# Reading substitutions in a nanobody designed against MIRO3

The target is mitochondrial Rho GTPase 3 (MIRO3) from Arabidopsis thaliana. The site is a helix bearing both charged and hydrophobic side chains, together with neighbouring loops and part of a strand.

Target sequence: RKVVQCFVFGPKNAGKSALLNQFIGRSYDDDSNNNNGSTDEHYAVNMVKEPGVISDTDKTLVLKEVRIKDDGFMLSKEALAACDVAIFIYDSSDEYSWNRAVDMLAEVATIAKDSGYVFPCLMVAAKTDLDPFPVAIQESTRVTQDIGIDAPIPISSKLGDVSNLFRKILTAAEN

Starting nanobody sequence: QLQLQESGPGLVKPSETLSLTCTVSGGSFSSGSYYWSWIRQPPGKGLEWIGYIWYSGRTYYNPSLENRVTISVDTSKNQFSLKLSSVTAADTAVYYCTRERIFEEEFDSRGQGTLVTVSS

Co-folded model of the target and the binder:
């Protein structure tokens, strides 16, 4: 049984805490409504099963919300050593949220490169039930192509929309 | 020890351009971990964010002000500046320059502030 550490970046109010709460409040096992995950204000832990997979290959996914406020700690190579996948959540209706997430991605990528770490980065477009900010599709397409990552993964406030994200995180970590 | 000091005229006439400079001591503009920002506090009101500049030169401004605002950096003087055009009495405020940690979303340092009054 493997543990996947996913670092969750993104500006305030983009949906980081909501995502962690959704992860704990719902098992992504088709057979269960029971939540067997745990949380504190910075972490969510649960088991993720893929439909149709018969195996001891079930994965434990840890979502760590990146917050360094209390210790004043700069994001550093030591902090990133545990990262298997980084996701960058933005509010798809808010251009400020988008700008901030892109800047966070660029800085994390710089720190990782300077440290010799290689891990996948995913963009996550949250609140897709709202109208996107002007030029959102053109900007996200241009930036993700320029960086060489997949187009942003959409999620909304509806519970069913997030199960696909967790599976994509695990798939990225395997490659 | 990072220190930030605002400077500029304390009185600006309506319709003119407000121009402020922040002198940075004990730090540099080369790190992507920080935004360099301007905020203001009108009399009797809360803090209002104006905009930031990032080490790459990229800027983002409060949409309510964006057609009147320019933020720029002069690395040779270790300064960054605010220009706010077409001012009115509503722009009277204490103006602060700040440094904000990109991942914490809070200011980690702030100048003492400078009052700018817009008046005939």
């Amino acid at each position: 049984r493997k543990v996947v550490q996913c670092f969750v970046f993104g500006p305030k109010n983009a949906g980081k805490s909501a995502l962690l709460n959704q992860f704990i409040g719902r098992s992504y096992d088709d057979d269960s409504n029971n939540n067997n995950g745990s949380t504190d204000e910075h972490y969510a832990v649960n088991m993720v099963k893929e439909p149709g997979v018969i195996s001891d290959t079930d994965k434990t996914l840890v979502l760590k919300e990146v917050r360094i406020k209390d210790d004043g700690f700069m994001l550093s190579k030591e902090a990133l050593a545990a990262c298997d996948v980084a996701i960058f959540i933005y509010d798809s209706s808010d251009e400020y949220s988008w700008n901030r997430a892109v800047d966070m991605l660029a800085e994390v990528a710089t720190i990782a490169k300077d440290s010799g770490y290689v891990f996948p980065c995913l963009m996550v477009a949250a609140k897709t039930d709202l109208d996107p900010f002007p030029v959102a599709i053109q900007e996200s397409t241009r930036v993700t192509q320029d960086i060489g990552i997949d187009a942003p993964i959409p999620i909304s406030s509806k519970l069913g929309d997030v199960s696909n994200l967790f599976r994509k995180i695990l798939t990225a970590a395997e490659n | 020890q990072l220190q930030l000091q605002e400077s500029g005229p304390g009185l600006v006439k309506p319709s003119e351009t407000l121009s402020l400079t922040c002198t940075v001591s004990g730090g540099s503009f080369s790190s992507g971990s920080y935004y360099w920002s301007w905020i203001r506090q009108p009399p009797g009101k809360g803090l209002e964010w104006i905009g930031y500049i990032w080490y790459s030169g990229r800027t983002y401004y409060n949409p309510s002000l964006e057609n009147r605002v320019t933020i720029s950096v002069d690395t040779s003087k270790n300064q960054f500046s605010l220009k706010l055009s077409s001012v009115t009495a509503a722009d009277t405020a204490v103006y602060y320059c700040t440094r904000e940690r990109i991942f914490e979303e809070e200011f980690d340092s702030r100048g003492q502030g400078t009052l700018v009054t817009v008046s005939s």

Residues are numbered sequentially along each chain, not by an antibody scheme. All structures and outcomes here are computed predictions, with no experiments behind them.

## S37G and E66K

Neither Ser37 in the binder's CDR1 nor framework Glu66 steadily touches the target. If the starting design acquires S37G and E66K, which way does binding move?

Sharply downward, by prediction. No reliable binding pose emerges, so the starting design remains the current lead. Contacts do not explain this, although glycine may loosen the base of CDR1.

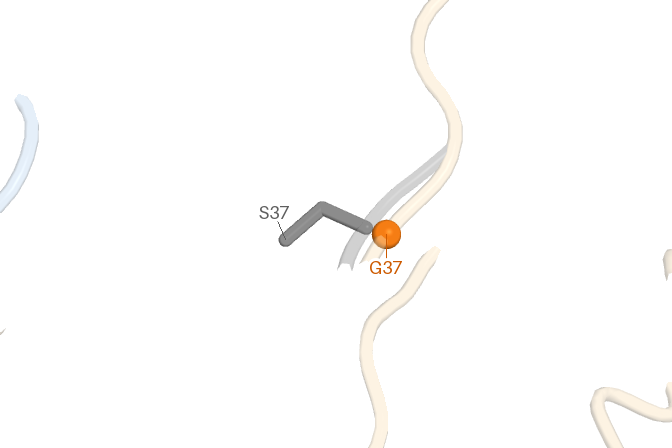
S37G, with the old binder overlaid on the new pose, shows the old side chain in gray and the new in orange, with no target residue (blue in close-ups) near enough to draw. Only one of the repeated predictions is pictured each time, with dashes for its possible hydrogen bonds; the description keeps to bonds found in a majority of the models.

## E104Y and E105T

In CDR3, Glu104 rests against target Ile68 and Lys69, while Glu105 meets target Pro11, Lys12 and Arg100 and hydrogen-bonds to the Lys12 backbone. Is this variant a gain, a loss or neutral?

A large predicted loss, and it is dropped. The nanobody has no convincing placement, perhaps because both carboxylates disappear from beside positively charged target residues.

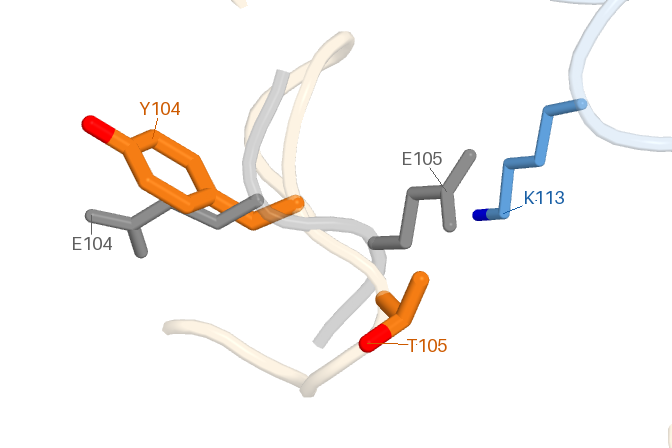
E104Y and E105T appear with target Lys113, the old binder overlaid on the new pose.

## I102M and E104D

Ile102 in CDR3 contacts target Asp103 and Met104, and its backbone hydrogen-bonds to target Arg100. Binder Glu104 lies against target Ile68 and Lys69. Do I102M and E104D reduce affinity?

No, they raise predicted affinity greatly, and both enter the current lead. Met102 keeps the old contacts and adds target Glu107, Asp104 only grazes target Lys12 and Ile68, and binder Tyr52 gains contact with Arg100. Flexible methionine may fit the helix better than branched isoleucine, but this variant cannot separate the substitutions.

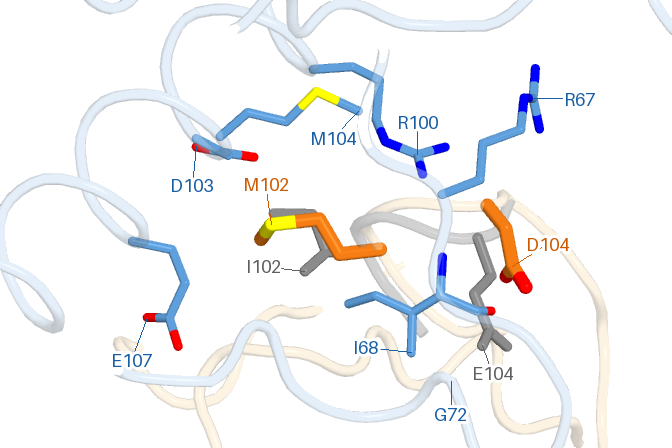
I102M and E104D are shown with target residues including Ile68, Arg100, Asp103, Met104 and Glu107.

## F29I and T98A

Phe29 in CDR1 and Thr98 in CDR3 make no lasting target contact. What are F29I and T98A likely to do to binding?

Little is predicted to change, and neither is kept. Both new residues stay off the target. Elsewhere the binder gains contacts with target Met74, Glu107 and Ile68 but loses some with Arg100, changes that may offset each other.

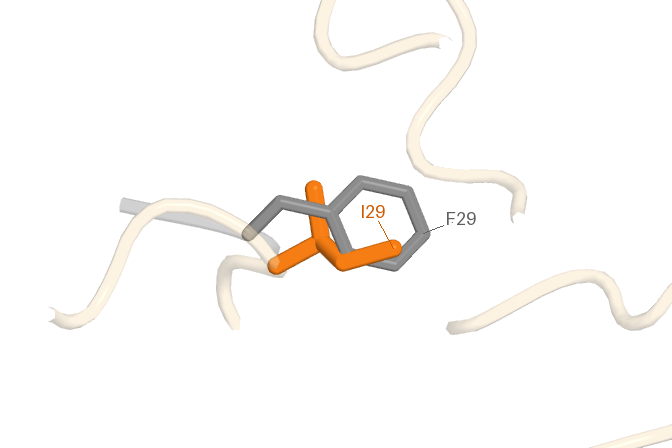
F29I is shown with no target residue close enough to draw.

## D104E

Asp104 in CDR3 just brushes target Lys12 and Ile68. Is the D104E variant worse at binding than the current lead?

Yes, it is predicted to be worse, so aspartate stays. Glu104 reaches target Arg67 and Lys69, and CDR1 gains hydrogen bonds. However, binder Trp49, Tyr60 and Met102 lose their packing against target Tyr96, Asn99 and Glu107, respectively. In this sequence context, the longer side chain may shift how the binder sits on the helix.

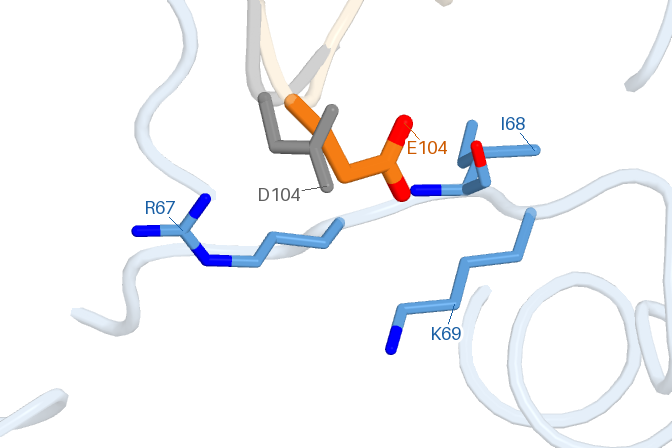
D104E is shown beside target Arg67, Ile68 and Lys69.

## Y52H, T98A and E106Y

Tyr52 in CDR2 touches target Arg100 and hydrogen-bonds to Asp103. In CDR3, Thr98 has no steady partner and Glu106 forms a salt bridge with target Lys12. If the current lead takes these substitutions, where does binding go?

Slightly upward, as modelled, and all are carried forward. His52 settles against target Tyr96, while Ala98 and Tyr106 lack steady contacts. Target Arg100 gains a hydrogen bond with the backbone of binder Arg101 but loses its salt bridge to binder Glu105. The smaller histidine ring may fit well here, though its effect is not isolated.

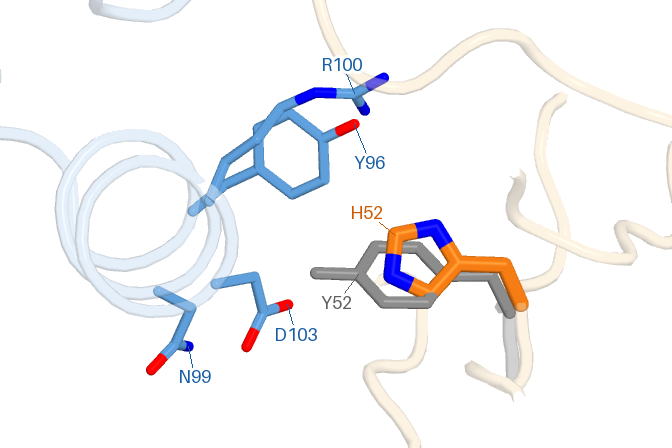
Y52H is shown among target Tyr96, Asn99, Arg100 and Asp103.

## W54T, E100F and R101L

Trp54 in CDR2 leans on target Asp103. In CDR3, Glu100 forms a salt bridge with target Arg100, to which the Arg101 backbone also hydrogen-bonds. Does this variant count as gain, loss or neutral?

Loss, by a wide computed margin, and it is discarded. No dependable pose remains. Removing a broad aromatic surface and a charge pair plausibly undermines recognition of the helix, but no single substitution can be blamed.

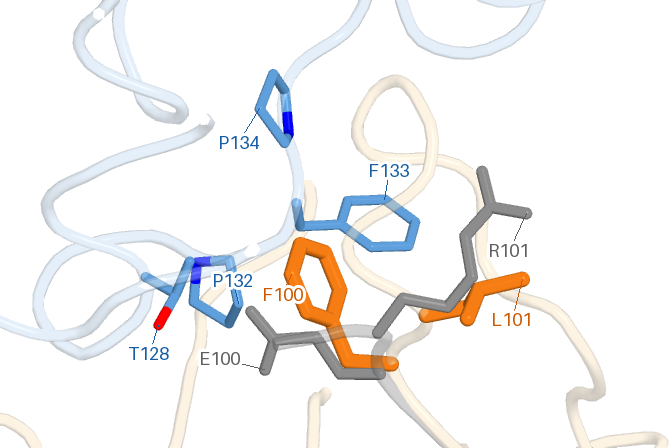
E100F and R101L appear with target Thr128, Pro132, Phe133 and Pro134, the old binder overlaid on the new pose.

## F29I

Phe29 in CDR1 still has no steady target partner. Does F29I alone reduce affinity?

No, predicted affinity stays about level, and the current lead stands. Ile29 also misses the target, which may explain the tolerance. Nearby CDR1 residues pick up contacts with target Gly72 and Phe73 without evident benefit.

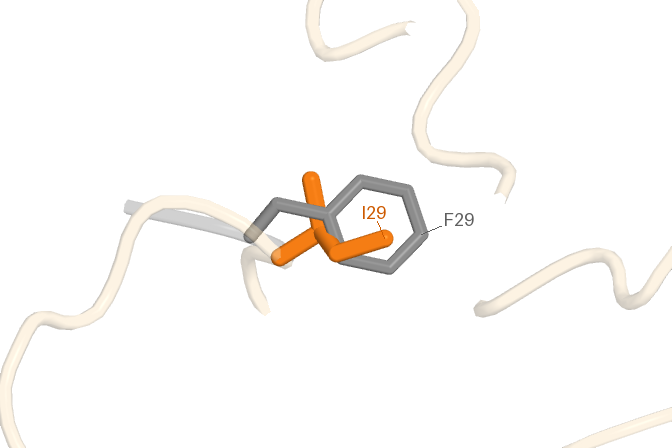
F29I appears with no target residue within drawing distance.

## Y34F

Tyr34 in CDR1 does not consistently touch the target. What is Y34F, which removes its hydroxyl, likely to do?

Next to nothing, according to the prediction, so it is not adopted. Phe34 and its neighbour Ser33 meet target Met74, and new hydrogen bonds form elsewhere. Binder Tyr60 and Met102 lose contact with target Asn99 and Glu107, respectively, possibly cancelling those gains.

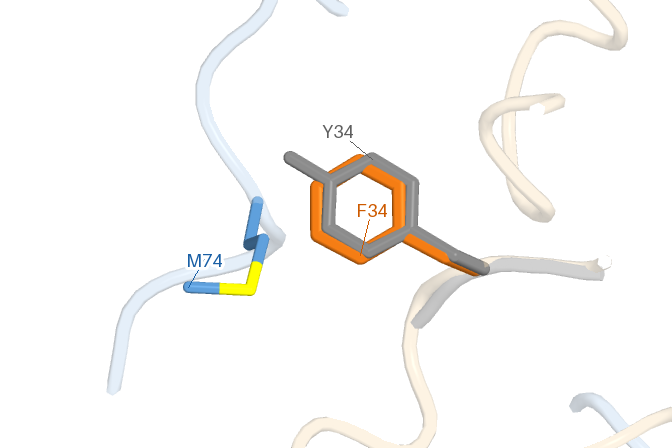
Y34F is shown next to target Met74.

## D104E and Y106E

In CDR3, Asp104 skims target Lys12 and Ile68, and Tyr106 has no steady contact. Is a variant with glutamate at both positions worse than the current lead?

No, it is modelled as roughly equivalent, and the current lead is unchanged. Glu104 rests on target Ile68, while Glu106 approaches the like-charged target Asp70. That repulsion may offset gains such as a salt bridge between binder Arg101 and target Asp71.

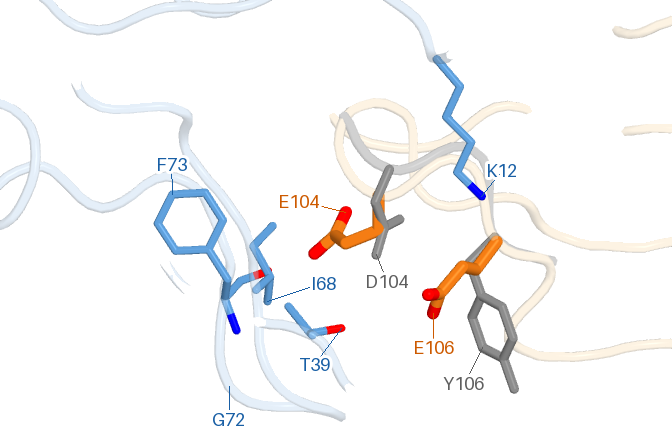
D104E and Y106E are shown with target Lys12, Thr39, Ile68, Gly72 and Phe73.

## F29I, Y34F and D104E

Binder Phe29 and Tyr34 lack steady contacts, and Asp104 lightly touches target Lys12 and Ile68. If these substitutions arrive together, which direction does binding take?

A small step upward is predicted, and this variant becomes the current lead. Ile29 and Phe34 stay off the target, while Glu104 nestles against Ile68. Binder Trp54 reaches target Glu107 as binder Ser33 and Met102 lose interactions with it, and binder Arg58 and Glu105 add hydrogen bonds. None of these substitutions helps alone in earlier variants, so the benefit seems to depend on context.

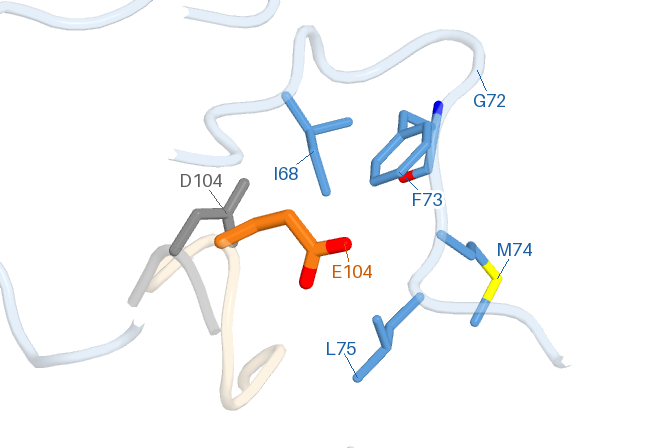
D104E is shown with target Ile68, Gly72, Phe73, Met74 and Leu75.

## Y35E

Tyr35 in CDR1 lies across target Arg100 and Asp103, hydrogen-bonding to the latter. Is Y35E a gain, a loss or neutral?

A severe predicted loss, so tyrosine stays. The variant finds no well-defined pose. Although glutamate could pair with Arg100, it probably fails by removing the ring and its hydrogen-bond donor while placing negative charge beside Asp103.

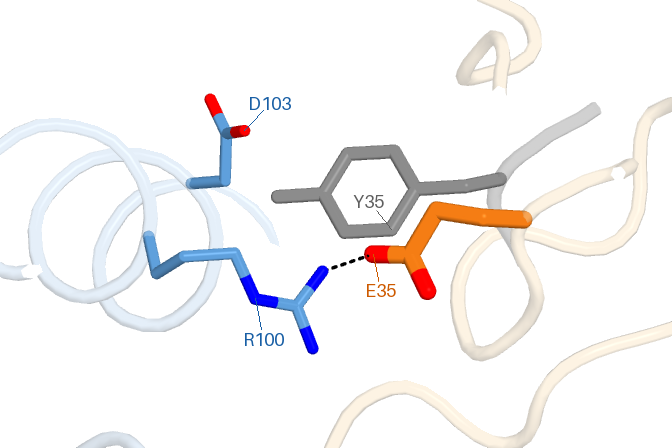
Y35E is shown with target Arg100 and Asp103.

## F34Y, E66K and Y106E

Binder Phe34 and Glu66 have no steady partners, and Tyr106 only grazes target Asp70. Do these substitutions lower affinity?

No, they leave computed affinity much as it is, and none is kept. Tyr34 and Lys66 stay off the target and Glu106 brushes target Lys69, suggesting that these positions are peripheral. The tolerance of E66K here points to S37G as the likelier cause of their earlier joint loss.

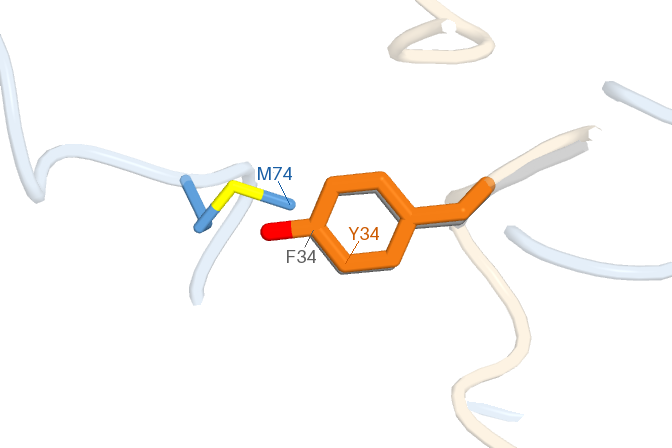
F34Y is shown near target Met74.

## W54I and E105D

Trp54 in CDR2 covers target Asp103, Ala106 and Glu107. Glu105 in CDR3 touches target Pro11, hydrogen-bonds with Lys12 and forms a salt bridge with Arg100. What is shrinking both likely to do to binding?

It is expected to diminish it, so the current lead stays. Ile54 scarcely reaches Asp103. Asp105 keeps the salt bridge but loses Pro11 and the Lys12 hydrogen bonds. Insufficient reach at either position, or both, could explain the decline.

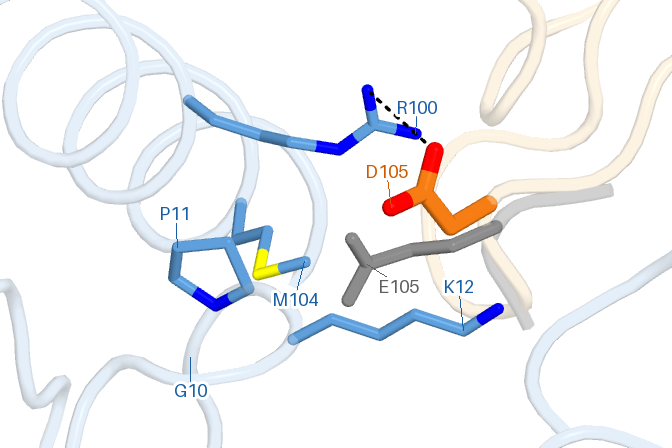
E105D is shown with target Gly10, Pro11, Lys12, Arg100 and Met104.

## The resulting design and what MIRO3 favors

The best design overall comes from the F29I, Y34F and D104E variant and is predicted to bind far better than the start. It carries F29I, Y34F, Y52H, T98A, I102M and E106Y, with position 104 back at glutamate.

Final sequence: QLQLQESGPGLVKPSETLSLTCTVSGGSISSGSFYWSWIRQPPGKGLEWIGHIWYSGRTYYNPSLENRVTISVDTSKNQFSLKLSSVTAADTAVYYCARERMFEEYFDSRGQGTLVTVSS

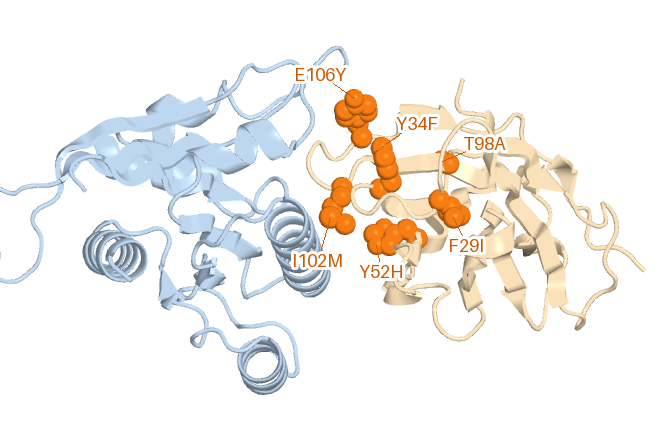
The final complex shows the target in pale blue and the binder in pale orange, with side chains that differ from the start as orange spheres.

The predictions favor aromatic binder residues along the target helix: Tyr35 at Arg100 and Asp103, Trp54 over Asp103, Ala106 and Glu107, and Trp49, His52 and Tyr60 around Tyr96. Complementary charges accompany them, with binder Glu100 and Glu105 facing target Arg100, and binder Arg58 facing target Asp103.

In CDR3, hydrophobic Met102 meets target Met104, and Phe103 sits among target Phe9, Leu75, Met104 and Val108. The roles of binder Trp49, Arg58, Tyr60 and Phe103 rest on modelled contacts alone, since no variant changes them. Position 104 accepts either acidic residue, depending on context.

The predictions most directly disfavor glutamate at binder position 35. Combined substitutions also argue against glycine at 37, smaller side chains at 54, hydrophobic replacements at 100 and 101, removing the charges at 104 and 105, and shortening Glu105.